Designing a minibinder against a Frigoribacterium PTS subunit IIB

A lone cysteine marks the binding site on subunit IIB of the PTS sugar transporter from Frigoribacterium. It sits on a strand leading into a glycine-rich loop and then a helix, with another strand and loop completing the site. All structures and binding effects described here come from computation, and none has been measured in a laboratory.

Target sequence: MKIITVCGMGIGTSVLLKMNAEKALRALDVDADVEAADIGTARGAARTAQIVLTSADLVEELGEVPSKVIVIDNFTSVAEIQAKLQESIA

Starting minibinder, 91 residues: SNEVREALRIAEEMGNNPSEIRKNAKKLKKFARGDKDADRFVRRVEKASPSELRRLSRHVRFLLPEVKLNDFNAREIAKVIPAALLQAINQ

Predicted complex (target, then binder):
Amino acid sequence: MKIITVCGMGIGTSVLLKMNAEKALRALDVDADVEAADIGTARGAARTAQIVLTSADLVEELGEVPSKVIVIDNFTSVAEIQAKLQESIA
Amino acid sequence: SNEVREALRIAEEMGNNPSEIRKNAKKLKKFARGDKDADRFVRRVEKASPSELRRLSRHVRFLLPEVKLNDFNAREIAKVIPAALLQAINQ
């Protein structure tokens, strides 16, 4: 399973989301590869991903992708990420 | 914790002093032994020009407030900062 994390503002914030997504996946005992992408490369990266984690303000810019798009409201909340991943994967 | 404060202090010094980035990248790596991005970042900054070091320093200054908003331990700080900076270089 491949998951893409995308955010559009601030350097490296998609890497912060990646870190917290990995924490959430460990808590769920789910084996997945998480890759951080910037918004400019995100659509290409999403072509081979099952899930995209992003912010609400980027959904429109991301555009149409074959992946499930999950909006995370608080990138620092491992609990939110875990709950939304669990809902999607189950 | 003392380890979290030390990791953040090392990162702050990288943001304030570009010429110390090579040394501080090695210090930060000690909290994330075996991490691929931490290792790659140390190697990358050994080759960096003074202008690249100044650019990296600016990136750290912008990144560090965001890192502080997370509840990261010292190992996570030492992993995420190199990973984010490597991403910035490749853009």

The binder initially meets the target with its fourth and fifth helices and the loop between them. Binder F72 and V80 lie against target L16 and M19, binder E76 forms a salt bridge with target K23, and binder N70 hydrogen-bonds to target N20. Each round makes one or more replacements in the template, meaning the best binder so far.

Round 1 makes Q87F, in the fifth helix, and is predicted to be strongly beneficial. The glutamine hydrogen-bonds to target S14, whereas the phenylalanine lies across target G12, V15, A36, A37 and D38. Glycine and alanine leave room for a flat ring, and covering this surface probably repays the lost bond. This design becomes the template.

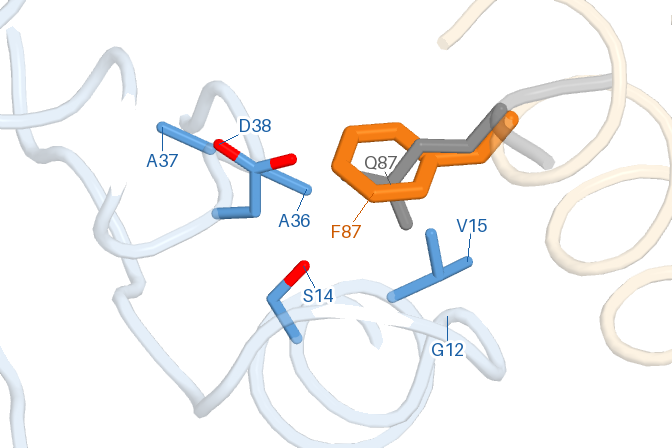
Q87F beside target G12, S14, V15 and A36 to D38, with the old side chain gray, the new one orange and target residues blue. Dashes in these pictures mark polar contacts in a single prediction; the text follows the consensus of the predictions, so the two can differ.

In round 2, A84S is predicted to be deleterious. The alanine, on the fifth helix, rests against target G12 and V15. Serine stays against G12 and hydrogen-bonds to its backbone but gives up V15, while binder L63 loses target L16. In this template, the new bond apparently does not make up for the lost nonpolar contact.

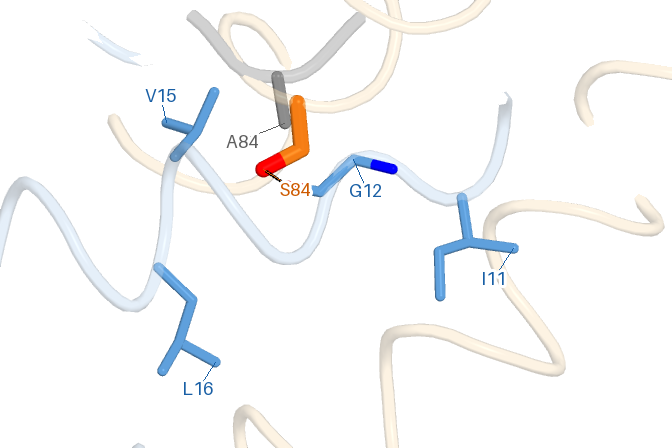
A84S with target I11, G12, V15 and L16.

Round 3 combines K79M+F87H+A88G, all in the fifth helix, and is expected to give a much weaker binder. The complex cannot be modelled reliably, so the new contacts are unknown. Histidine is smaller and more polar than the ring it replaces, and glycine tends to loosen helices, but no single replacement can be blamed.

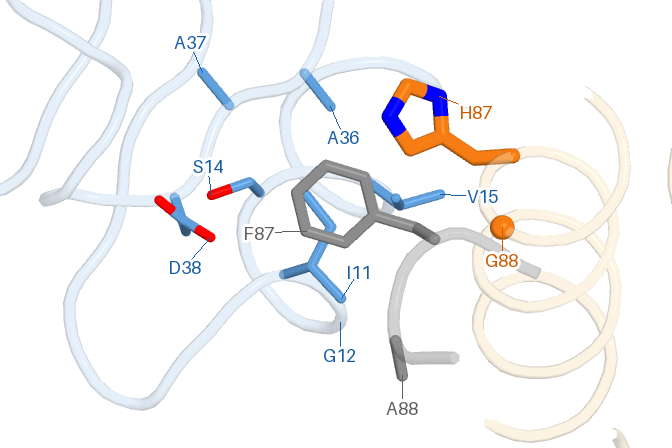
F87H and A88G near target G12, V15 and A36 to D38.

A84S+F87W+A88V, in round 4, is predicted to be strongly deleterious. No dependable placement on the target emerges. Tryptophan may be too large for the patch around target G12 and V15, and branched valine suits a helix less than alanine does, though these effects are not separated.

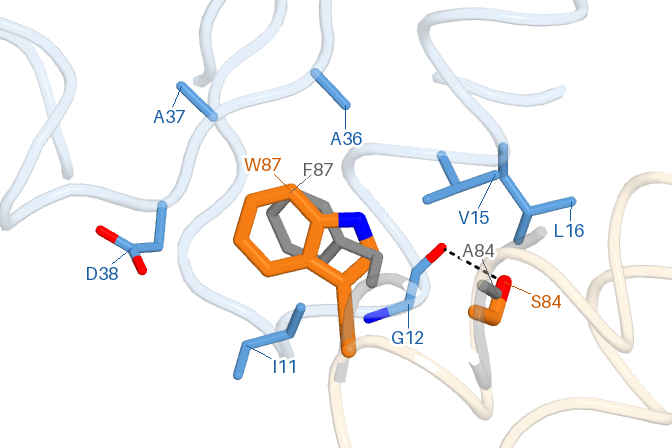
F87W and A84S near target G12, V15 and A36 to D38.

Round 5 tries A83G, and a much weaker binder is expected. Both alanine and glycine only graze target V15, so local contact explains little. Elsewhere, binder L63 and E76 lose packing against target L16 and K23. Glycine may make the fifth helix less stable.

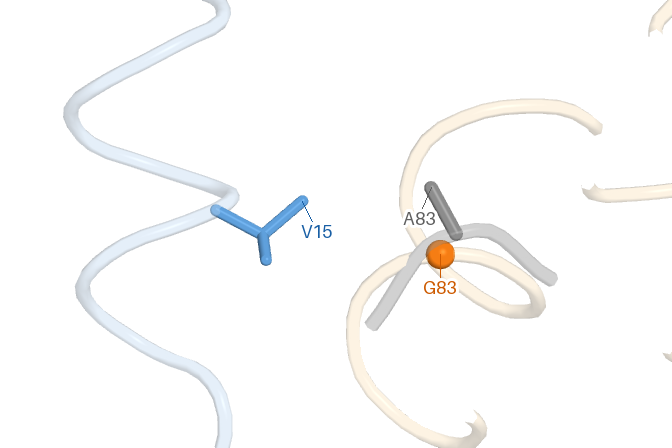
A83G beside target V15.

For round 6, E76F+F87L+A88Q is predicted to be highly deleterious. The binder's position becomes uncertain. Phenylalanine cannot keep the salt bridge that E76 makes with target K23, and leucine lacks the flat face of F87. Either loss could contribute, as could the larger residue near target G10.

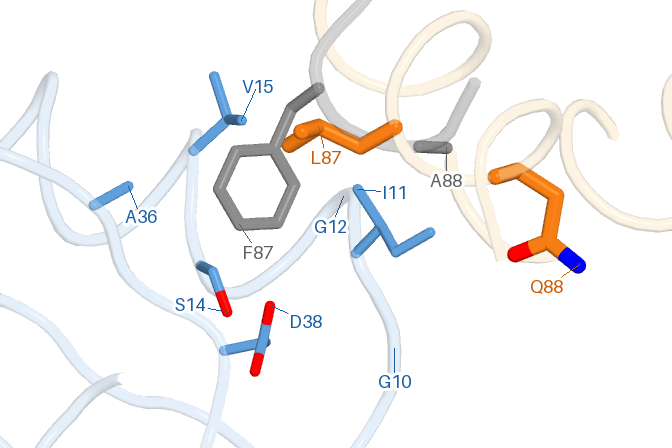
F87L and A88Q near target G10, G12, V15, A36 and D38.

Round 7 places D71N in the connecting loop, with an effect predicted to be strongly deleterious. Aspartate only brushes target K23, and asparagine keeps no steady contact. Binder Q91 gains target G10 and D38, but binder L63 and V80 lose packing on target L16, as does E76 on target K23. The negative charge may help by attracting the lysine or organizing the loop.

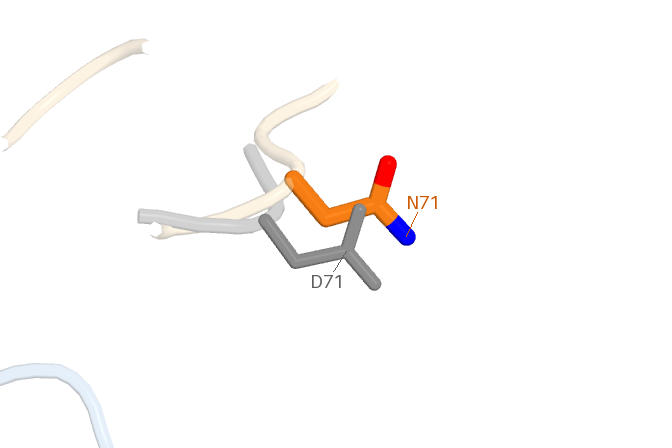
D71N, with no target residue near enough to be drawn.

With V67I+D71N+V80Y, round 8 is expected to yield a much weaker binder. Its arrangement on the target is unresolved. V80 fits among target V15, L16 and M19, where tyrosine may be too bulky, while V67 only skims L16. However, D71N is already costly alone, so the other replacements cannot be judged.

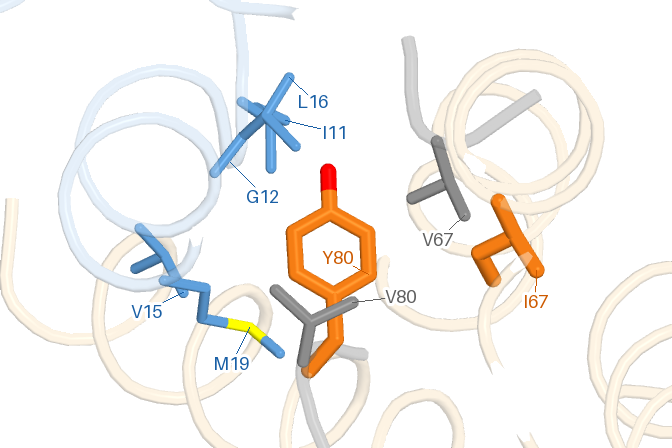
V80Y and V67I near target V15, L16 and M19.

Round 9 introduces D71Y+K79L+V80L, which is predicted to be strongly deleterious. The model offers no trustworthy complex. The set removes the loop aspartate and enlarges both it and V80, and it also replaces a lysine at the edge of target M19. The extra hydrophobicity brings no evident return.

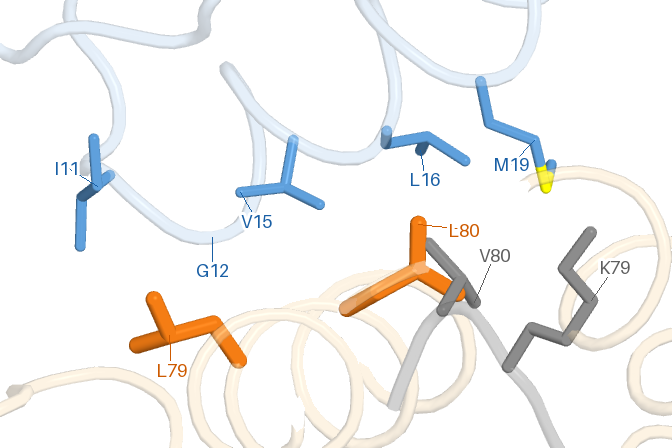
V80L and K79L near target V15, L16 and M19.

A much weaker binder is expected from E66K+L69Q+F87Q in round 10. On the fourth helix, K66 and Q69 turn faint contacts into packing against target T13 and T76, respectively. Q87 hydrogen-bonds to target S14 and the G12 backbone but abandons the surface the ring covers. Given round 1, that reversal is the likeliest cause, although it is not isolated here.

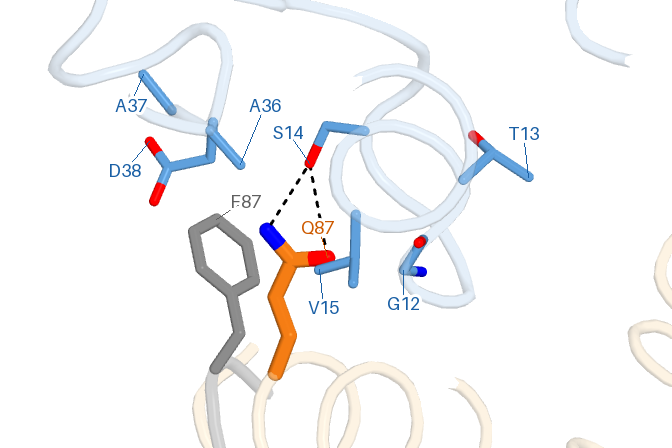
F87Q with target G12, S14, V15 and A36 to D38.

Round 11 tests L69E, which is predicted to be deleterious. Glutamate sits more firmly against target T76 than leucine does, while binder L63 loses target L16. These contacts do not clearly explain the result, but placing a charge against the threonine may carry a desolvation cost.

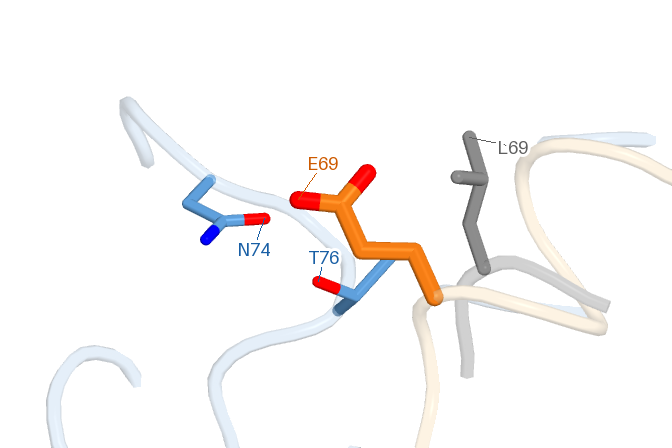
L69E beside target N74 and T76.

F72V, the loop replacement of round 12, is expected to make a much weaker binder. The phenylalanine rests on target M19, and with valine the binder has no well-defined placement. A short, branched side chain probably cannot reach the methionine or support the loop as the ring does.

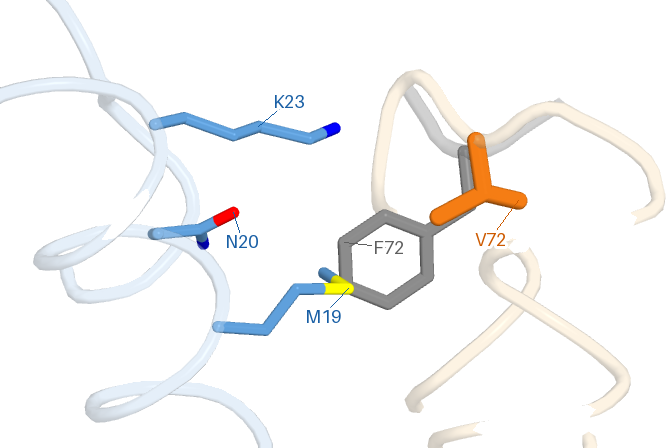
F72V near target M19, N20 and K23.

In round 13, F72Y+E76N+F87Y is predicted to be highly deleterious. How this variant sits on the target is unclear. Both rings gain a hydroxyl, which is costly to bury without a partner, and asparagine removes the charge paired with target K23. Their separate effects are unknown.

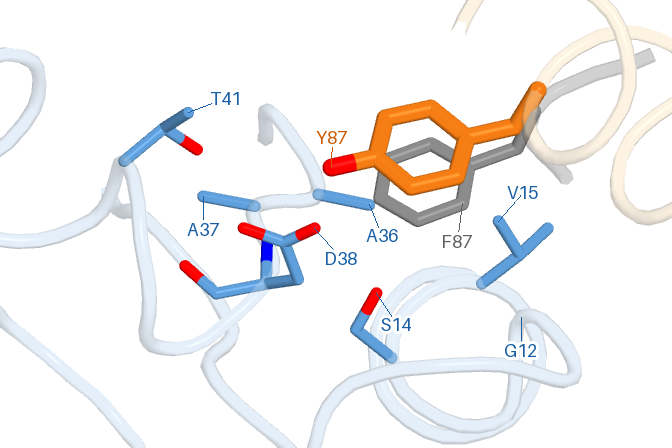
F87Y laid onto the earlier design's pose, near target G12, V15, A36 to D38 and T41.

Round 14 brings together E66M+N70S+A84S and is predicted to be beneficial. Where glutamate only grazes target T13 and L16, methionine packs against both and reaches target F75 and T76. S70 keeps the hydrogen bond to target N20 but releases T76, and S84 bonds to the target G12 backbone in place of alanine's packing. Binder F62, L69 and F72 gain contact with target T13, T76 and L16, respectively, while L63 loses L16.

A flexible, nonpolar methionine filling this largely hydrophobic patch is a plausible explanation, especially as A84S alone is unfavorable. No variant isolates it, however, and all three replacements pass into the new template.

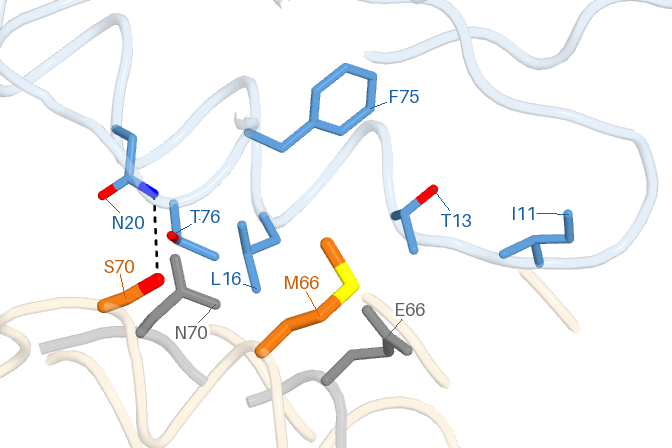
N70S and E66M among target T13, L16, N20, F75 and T76.

Round 15 makes D71M, and the result is expected to be a weaker binder. In the current template, the backbone of D71 hydrogen-bonds to target K23. Methionine holds no steady contact, and binder F72 and F87 lose target M19 and G12, respectively. Since methionine has the same backbone groups, the aspartate side chain probably acts through charge or loop shape, consistent with D71N.

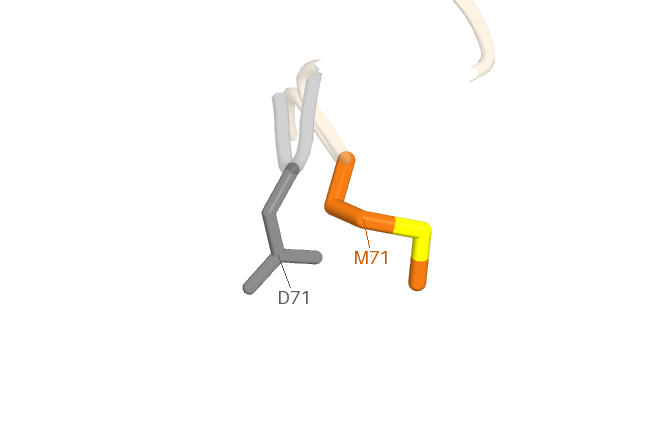
D71M, with no target residue within drawing range.

M66A+S70F+F87Y, in round 16, is predicted to be deleterious. Alanine retreats to a faint contact with target L16. F70 takes over much of the vacated patch, meeting target L16, N20, F75 and T76, but loses the hydrogen bond to N20. Y87 keeps the ring's contacts and adds a bond to the target D38 backbone, so tyrosine can fit here. Binder L63 and V67 gain target L16, while F62, L69 and F72 lose their round 14 gains. The repacking seems a poor exchange, though the cost cannot be assigned to one replacement.

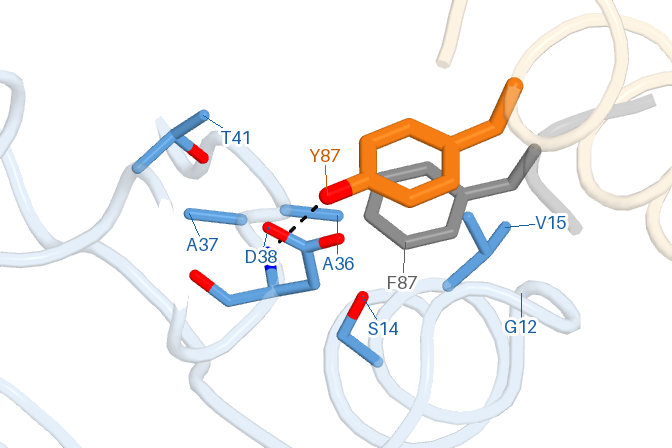
F87Y beside target G12, V15, A36 to D38 and T41.

The best design overall is the round 14 template, carrying E66M+N70S+A84S+Q87F. It is expected to be a much stronger binder than the starting design, and its interface is modelled with confidence.

Final sequence: SNEVREALRIAEEMGNNPSEIRKNAKKLKKFARGDKDADRFVRRVEKASPSELRRLSRHVRFLLPMVKLSDFNAREIAKVIPASLLFAINQ

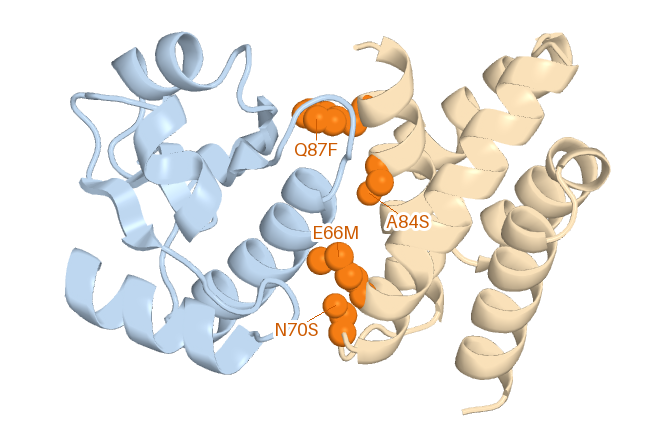
The final complex, with the target pale blue, the binder pale orange and side chains that differ from the start as orange spheres.

For this target, the predictions favor hydrophobic side chains matched to the shape of the site. The clearest case is phenylalanine at binder position 87, covering target G12, V15 and A36 to D38. Phenylalanine at 72 and a compact valine at 80 cover target L16 and M19. Methionine at 66 reaches the patch around target F75, although its support comes only from combined replacements. Among polar positions, the favored design keeps aspartate at 71 and glutamate at 76 near target K23, and a small hydrogen-bonding residue at 70 for target N20. Serine at 84 is acceptable in that design but unfavorable when introduced alone.

The predictions argue against shrinking F72, removing the charge at 71, and placing glycine at 83 or glutamate at 69. Larger residues at 80 and alternatives to alanine at 88 appear only in unfavorable combinations, which warrants milder caution. An added hydrogen bond is not expected to help reliably when it costs nonpolar packing.